Engineer: The site on the plasmid mobilization relaxosome protein MobC, from Arcobacteraceae, is a long helical surface rich in leucine and isoleucine, interspersed with asparagines and charged residues. A binder has to cover the greasy parts while accommodating polar groups that would otherwise sit in water.

The target sequence is: MKKEELFKFRISKELKDLLESKSQYVNMSASEFLRQFISSSNINVKINNKKDLKELIWNINKIGVNINQLAHSLNYSIQMEKLDSYNYKNLINKLIIIENQLDSILEKEF

The starting minibinder, 64 residues long, is: SRRRLIRALRALREAVRPLLAAAIIASSSSSSSSSSSRRRRRRRRRRLIREAREPLDRARRALQ

Folding the sequences together gives this model.
Amino acid sequence: MKKEELFKFRISKELKDLLESKSQYVNMSASEFLRQFISSSNINVKINNKKDLKELIWNINKIGVNINQLAHSLNYSIQMEKLDSYNYKNLINKLIIIENQLDSILEKEF
Amino acid sequence: SRRRLIRALRALREAVRPLLAAAIIASSSSSSSSSSSRRRRRRRRRRLIREAREPLDRARRALQ
Repeated sequence: MKKEELFKFRISKELKDLLESKSQYVNMSASEFLRQFISSSNINVKINNKKDLKELIWNINKIGVNINQLAHSLNYSIQMEKLDSYNYKNLINKLIIIENQLDSILEKEF
Repeated sequence: SRRRLIRALRALREAVRPLLAAAIIASSSSSSSSSSSRRRRRRRRRRLIREAREPLDRARRALQ
């Protein structure tokens, strides 16, 4: 990556010492450590709790609607005795994805 | 709040499992099975789908 732009900012002495300690541990200059950290990692920033909570509630409600729709689809297929094997596999896949989403939310947020 | 969201998530998970079982049973059914075997599988699927109703209602109440 080209090193053509200059960016300056101030940090505390404690943070500077920590940066130097971490970079020395891996035999890098502080600048090289920051460049690699920025280019290779995703920072999980905890954004406004209120917005995150509303989005979470919306997602949980959406999952509930999707589960209810799948229940109706299965109930309909019983009444008509018709869905081919491919369509049942599609329903199974959607239910597995939903189960994984629920497990992920429970583990990650709680 | 947080407890209600946990209750809703757990209830939704409870609803998914019997629906998944019902879908798996439906996907594995053979059209050449005996009529008594097909009737038994059909009853089992309906029972499983019905089992999802209470957890879905609980999740909905928890989100109110």

How do they fit together?

Analyst: The binder's first helix runs along the target from F110, past L106 and L95, to Y88. Its second helix returns along target I78, I67 and I60. Every structure here, and every gain, loss or tie, is a computational estimate rather than a measurement.

Engineer: Call the best design so far the incumbent. Rank the binder change A23->G against it: which binds more strongly?

Analyst: The incumbent is predicted to bind far more strongly. A23, in the first helix, rests against target L74 and I92, and the variant has no reliably modelled placement. Glycine removes the methyl group and makes the backbone more flexible, either of which could contribute.

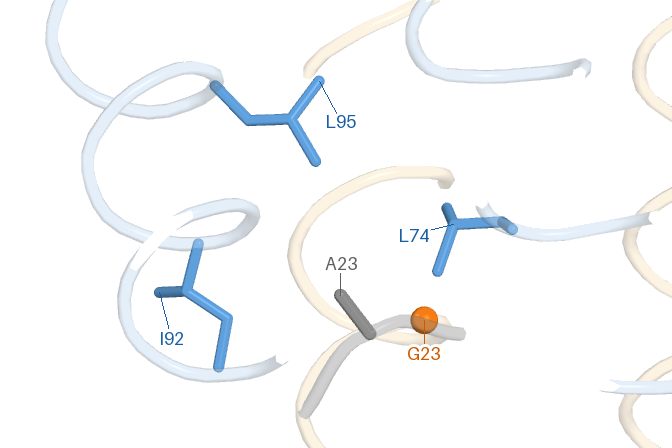
A23->G is overlaid on the earlier design's pose, with the old side chain gray, the new residue orange, and target L74, I92 and L95 blue. Throughout, dashed lines are the polar contacts of just the one model drawn; the text counts only contacts that most of the models share.

Engineer: Does I24->N, next door, bring stronger binding?

Analyst: No, predicted binding weakens greatly. I24 lies against target I92, which asparagine only grazes. Binder L20 also loses target I96, although binder R42 gains target I78. A polar amide is probably a poor cover for this hydrocarbon patch.

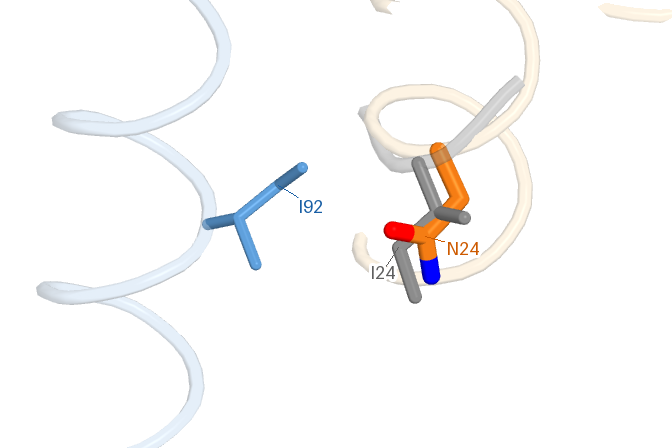
I24->N is shown beside target I92.

Engineer: What happens to affinity with L56->A in the binder's second helix?

Analyst: Computed affinity falls sharply. The leucine meets target I67, and with alanine the binding arrangement becomes uncertain. A methyl group presumably cannot reach across the space that leucine fills.

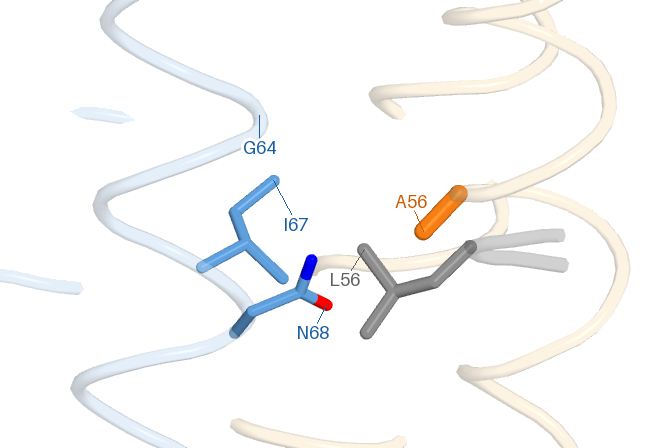
Binder L56->A is shown with target G64, I67 and N68.

Engineer: How does V16->W rank against the incumbent?

Analyst: The incumbent is far ahead in predicted binding. V16 sits midway along the first helix, between target I67 and L95. The variant cannot be placed with confidence, which suggests that tryptophan's double ring is too bulky for that space.

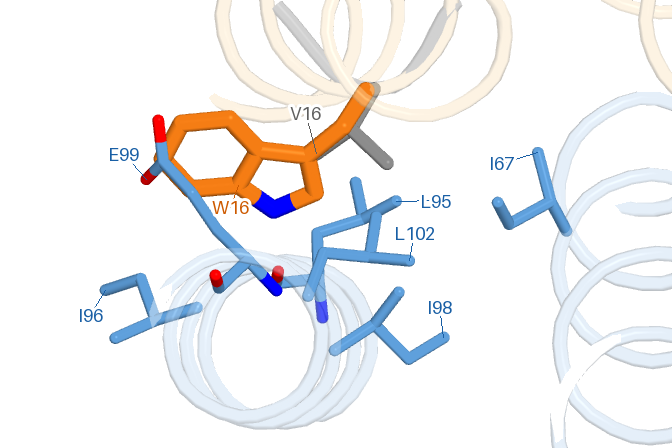
V16->W is overlaid on the earlier design's pose, near target I67, L95, I98 and L102.

Engineer: Does R10->H strengthen binding?

Analyst: Yes, stronger binding is predicted, and this variant becomes the incumbent. Arginine and histidine both lean on target L106 from the first helix, so the contacts do not explain the gain. One possibility is that a compact, mostly neutral ring preserves the packing while easing charge repulsion in an arginine-rich helix.

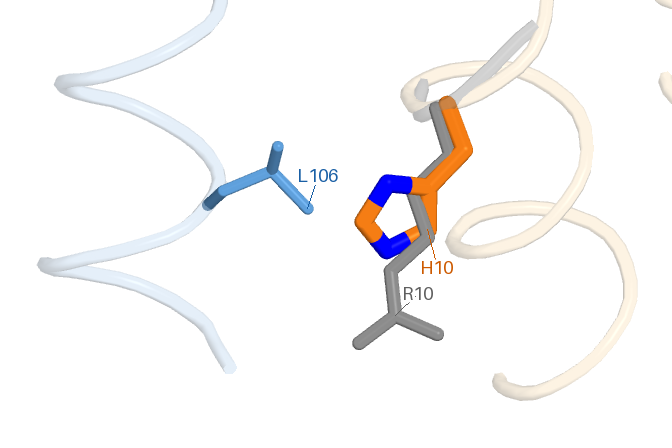
R10->H is shown beside target L106.

Engineer: With H10 carried forward, what does A22->G do to affinity?

Analyst: Predicted affinity drops steeply. A22, in the first helix, only brushes target L74, yet the variant has no dependable bound arrangement. So faint a contact hardly accounts for the loss; alanine's support for the helix may matter more.

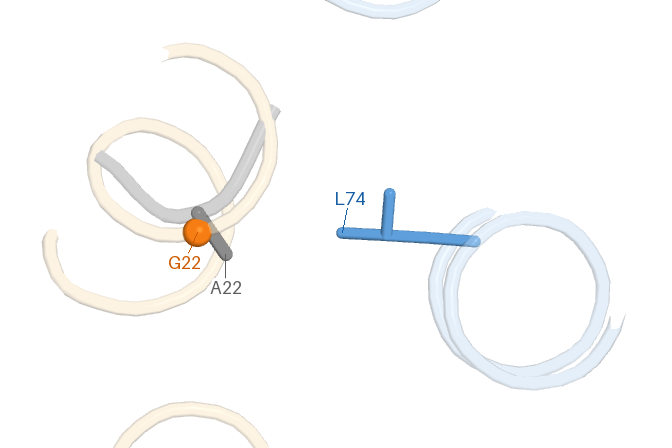
A22->G is shown beside target L74.

Engineer: Which binds more strongly, the L63->N variant or the incumbent?

Analyst: The incumbent, according to the prediction. L63, at the end of the second helix, covers target I60 and N61. Asparagine keeps I60 and hydrogen-bonds to the backbone of target I57, but gives up N61. Packing shifts along the first helix too: binder L5 trades target F110 for target L56, and binder L12 trades target G64 for I60. The new bond apparently does not repay the loss of leucine's nonpolar surface.

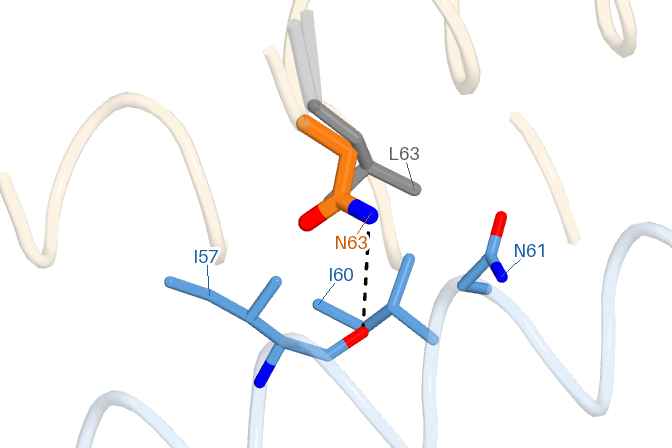
L63->N is shown with target I57, I60 and N61.

Engineer: Does A15->Y improve on the incumbent's binding?

Analyst: No, modelled binding is much weaker. A15, in the first helix, makes only glancing contact with target I67, and the tyrosine variant finds no convincing placement. A light contact need not mean there is room for an aromatic ring, and crowding is a plausible cause.

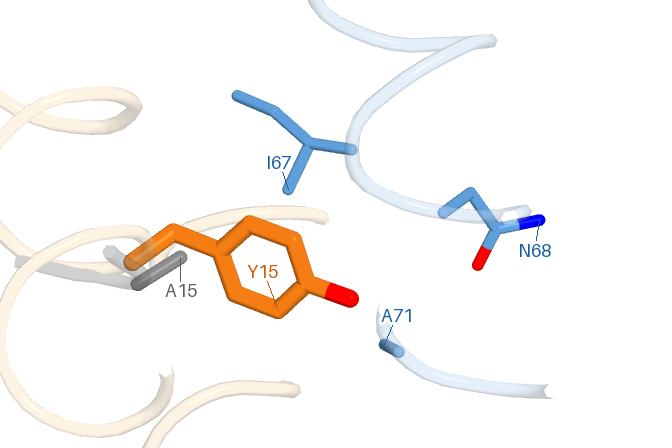
A15->Y is shown with target I67, N68 and A71.

Engineer: How does affinity respond to A23->F?

Analyst: It is predicted to fall a long way. Alanine's fit against target L74 and I92 gives way to an uncertain binding mode. Since glycine also loses here, the position seems to need a side chain while having room for only a small one.

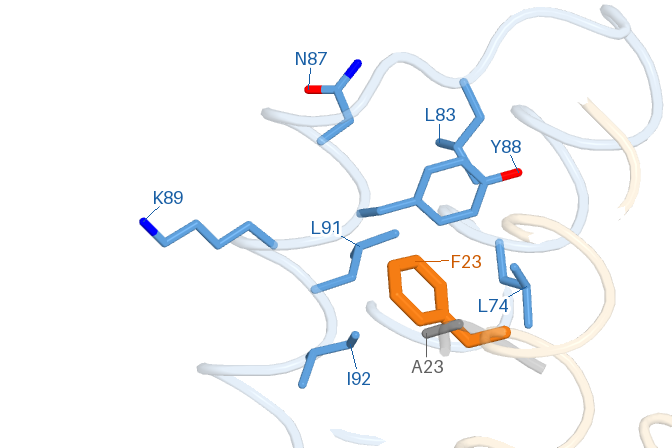
A23->F is shown among target residues including L74, Y88, L91 and I92.

Engineer: Rank L19->Y against the incumbent.

Analyst: The incumbent is expected to bind much more tightly. L19 reaches from the first helix to target A71 and L95, whereas the variant yields no trustworthy complex. Tyrosine is longer, flatter and tipped with a hydroxyl, which may suit neither the shape nor the chemistry of this nonpolar spot.

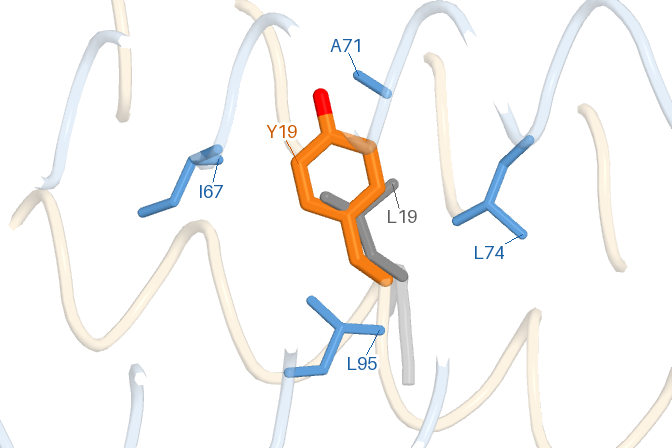
L19->Y is shown with target I67, A71, L74 and L95.

Engineer: Does A21->T give stronger binding?

Analyst: No, computed binding roughly matches the incumbent's, so A21 stays. Neither residue makes lasting contact with the target from this first-helix position, which probably explains why the swap is tolerated.

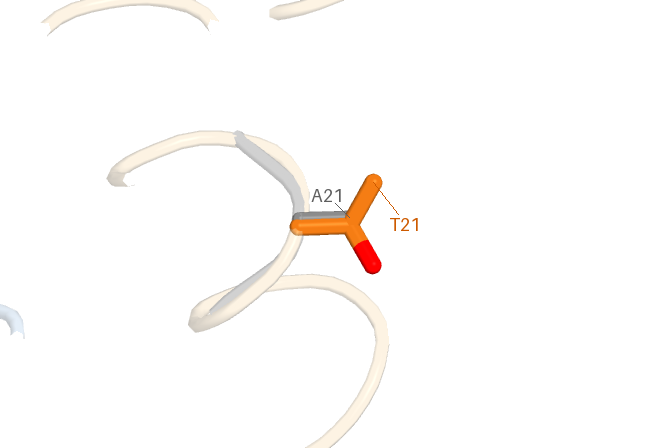
A21->T is shown with no target residue close enough to draw.

Engineer: What happens to affinity when A23->G is introduced with H10 present?

Analyst: Predicted affinity again falls heavily. A23 still nestles against target L74 and I92 in the incumbent, and glycine again leaves the binder's placement unresolved. Histidine further up the helix does not appear to compensate.

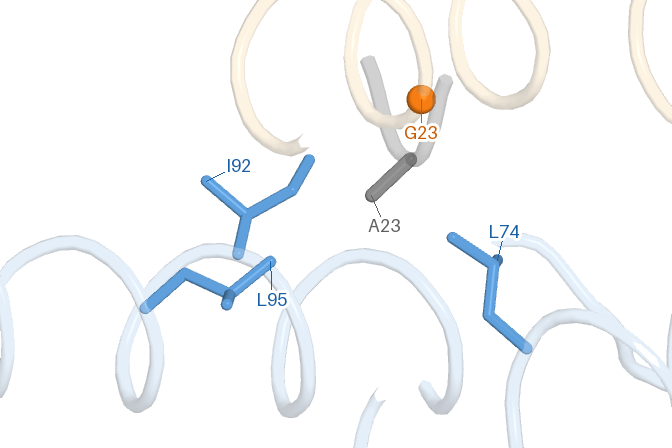
A23->G is overlaid on the earlier design's pose, with target L74, I92 and L95.

Engineer: Which is stronger, the incumbent or the A22->M variant?

Analyst: The incumbent, by a wide predicted margin. Where alanine skims target L74, methionine presses against both L74 and I78. Binder A26 also gains target I78, and binder R45 hydrogen-bonds to target N75. However, binder L20 loses target I96, binder I49 loses target L74, and the salt bridge from binder R42 to target E81 disappears. The longer side chain may gain its contacts by displacing its neighbours. Taken with glycine, this suggests a need for a small, helix-favoring residue.

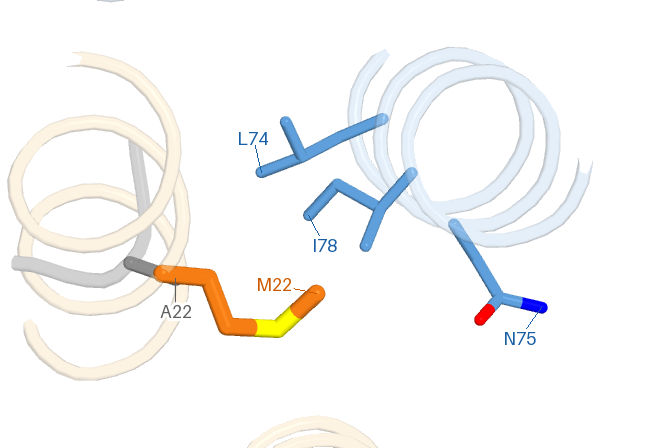
A22->M is shown with target L74, N75 and I78.

Engineer: Does L19->V make binding stronger?

Analyst: No, it is predicted to become far weaker. Leucine spans the gap to target A71 and L95, while the valine variant has no well-defined position on the target. Valine is shorter and less comfortable in a helix. With tyrosine also losing, leucine's particular shape seems to count.

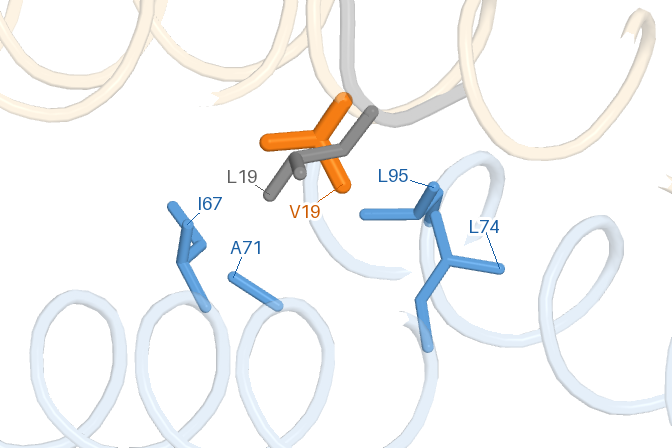
L19->V is shown with target I67, A71, L74 and L95.

Engineer: What does L9->F do to affinity?

Analyst: Modelled affinity drops sharply. L9, early in the first helix, is surrounded by target I60, I105, L106 and F110. No reliable arrangement emerges with phenylalanine. Its ring is also hydrophobic, but probably too broad and rigid for that pocket.

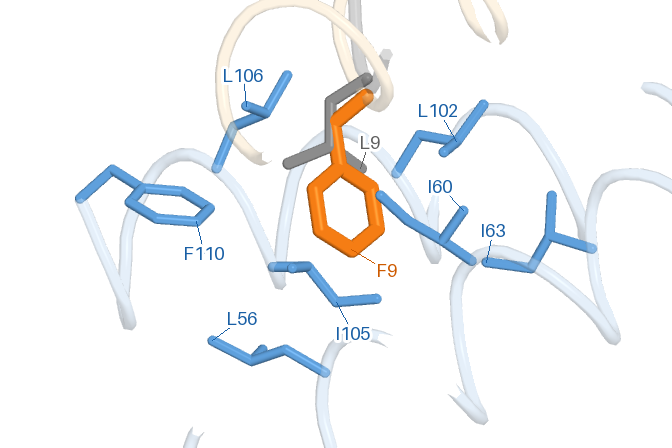
L9->F is shown among target residues including I60, I105, L106 and F110.

Engineer: Where does I49->S rank beside the incumbent?

Analyst: Far below it in predicted binding. I49, in the second helix, lies across target L74 and N75. Serine hydrogen-bonds to N75 but gives up that packing, while binder V16 picks up target E99. As at binder position 63, a new hydrogen bond seems a poor trade for nonpolar coverage, perhaps because water can already satisfy those polar groups.

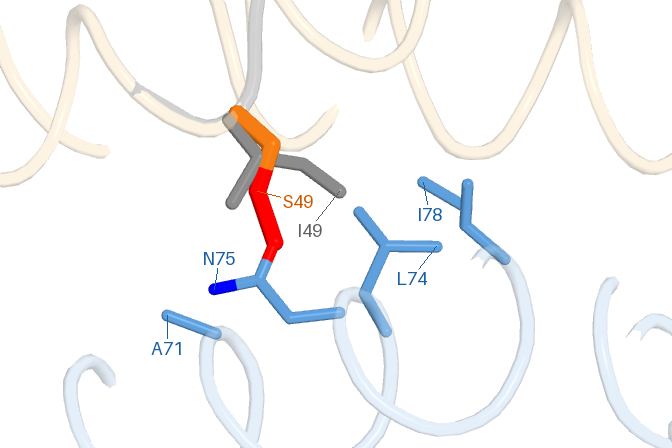
I49->S is shown with target A71, L74, N75 and I78.

Engineer: Does R45->E lead to stronger binding?

Analyst: Yes, the variant is predicted to bind more strongly and becomes the incumbent. Glutamate keeps arginine's contact with target I78, and binder R42 now lies against target E81 as well as forming a salt bridge with it. Position 45 sits in a run of arginines in the second helix, so a negative charge may ease repulsion and steady R42, about a turn away.

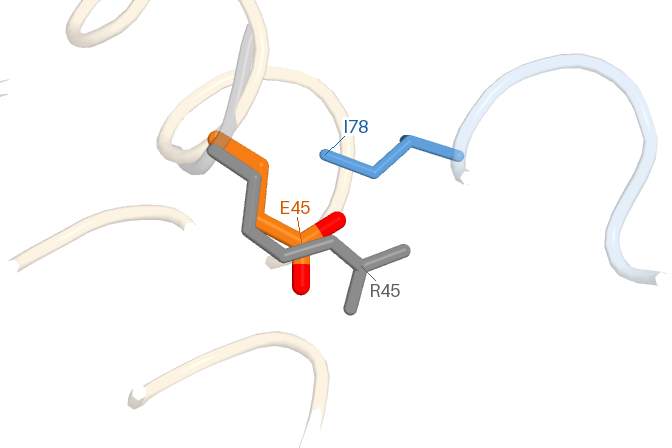
R45->E is shown beside target I78.

Engineer: With both H10 and E45 in place, what happens to affinity on making A23->G?

Analyst: Computed affinity falls, though less drastically than in the earlier comparisons. Alanine's firm contact with target L74 and I92 becomes a faint touch on those residues and Y88. Binder L20 loses target I96, and binder I24 loses target I92, suggesting that the methyl group helps seat this whole stretch of helix.

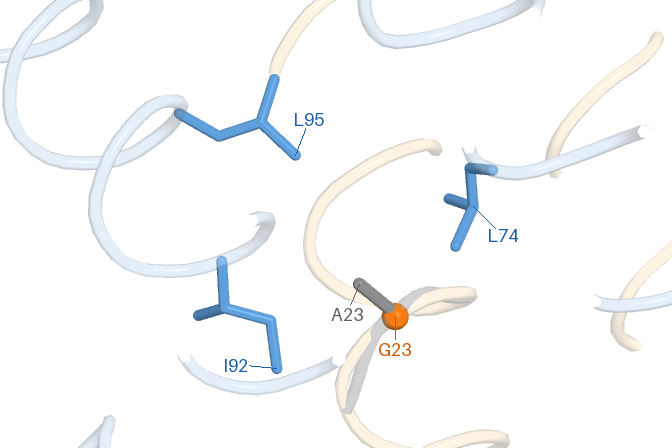
A23->G is shown with target L74, I92 and L95.

Engineer: Rank S27->Y against the incumbent: which binds more strongly?

Analyst: Neither; they look equivalent in the prediction, so S27 stays. Serine, at the end of the first helix, touches target Y88, and tyrosine extends that to S85, K89 and I92. Binder R2 gains a hydrogen bond to the backbone of target E109, but binder R17 loses its salt bridge to target E99. The gains and the loss may cancel.

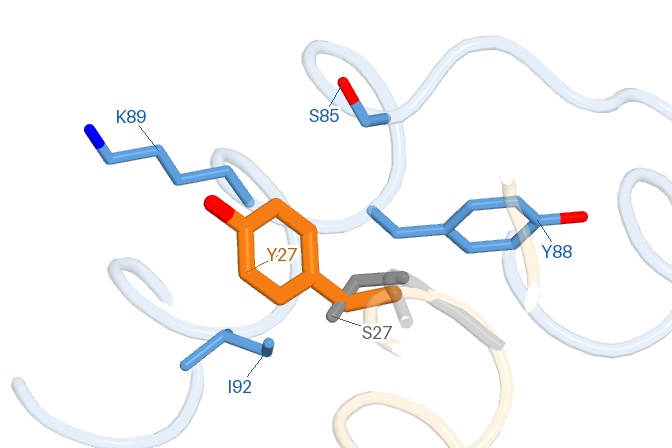
S27->Y is shown with target S85, Y88, K89 and I92.

Engineer: Which design comes out best overall?

Analyst: The one carrying R10->H and R45->E, which is predicted to bind far better than the start and has a confidently modelled interface.

Its sequence is: SRRRLIRALHALREAVRPLLAAAIIASSSSSSSSSSSRRRRRRRERRLIREAREPLDRARRALQ

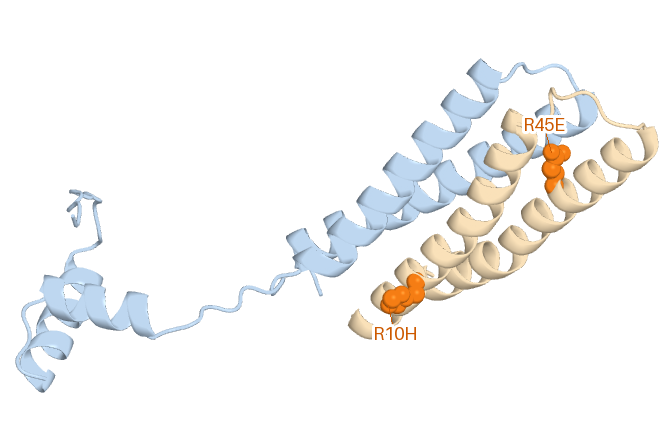
The final complex is shown with the target pale blue, the binder pale orange, and the side chains from R10->H and R45->E as orange spheres.

Engineer: What does this target want from a binder?

Analyst: The predictions favor closely fitted aliphatic side chains along both binder helices. In the first, that means L9 in the pocket around target I60 and L106, V16 and L19 beside target L95, and I24 on target I92. In the second, it means I49 on target L74 and N75, L56 on target I67, and L63 on target I60 and N61. Alanine is preferred over the replacements tried at binder positions 15, 22 and 23.

Around that core, the model keeps salt bridges from binder R13, R17 and R42 to target D103, E99 and E81 respectively, though no variant tests them directly. Where the binder's arginines instead lean on target L106 and I78, at positions 10 and 45, the predictions favor histidine and glutamate respectively, possibly because they relieve crowded positive charge. Threonine at 21 and tyrosine at 27 are tolerated without evident benefit.

The predictions argue against aromatic rings at binder positions 9, 15, 16, 19 and 23, methionine at 22, glycine at 22 or 23, and shorter side chains at 19 or 56. They also disfavor small polar residues at 24, 49 and 63, even where a hydrogen bond forms. On this surface, they favor preserving a snug nonpolar fit over adding contacts.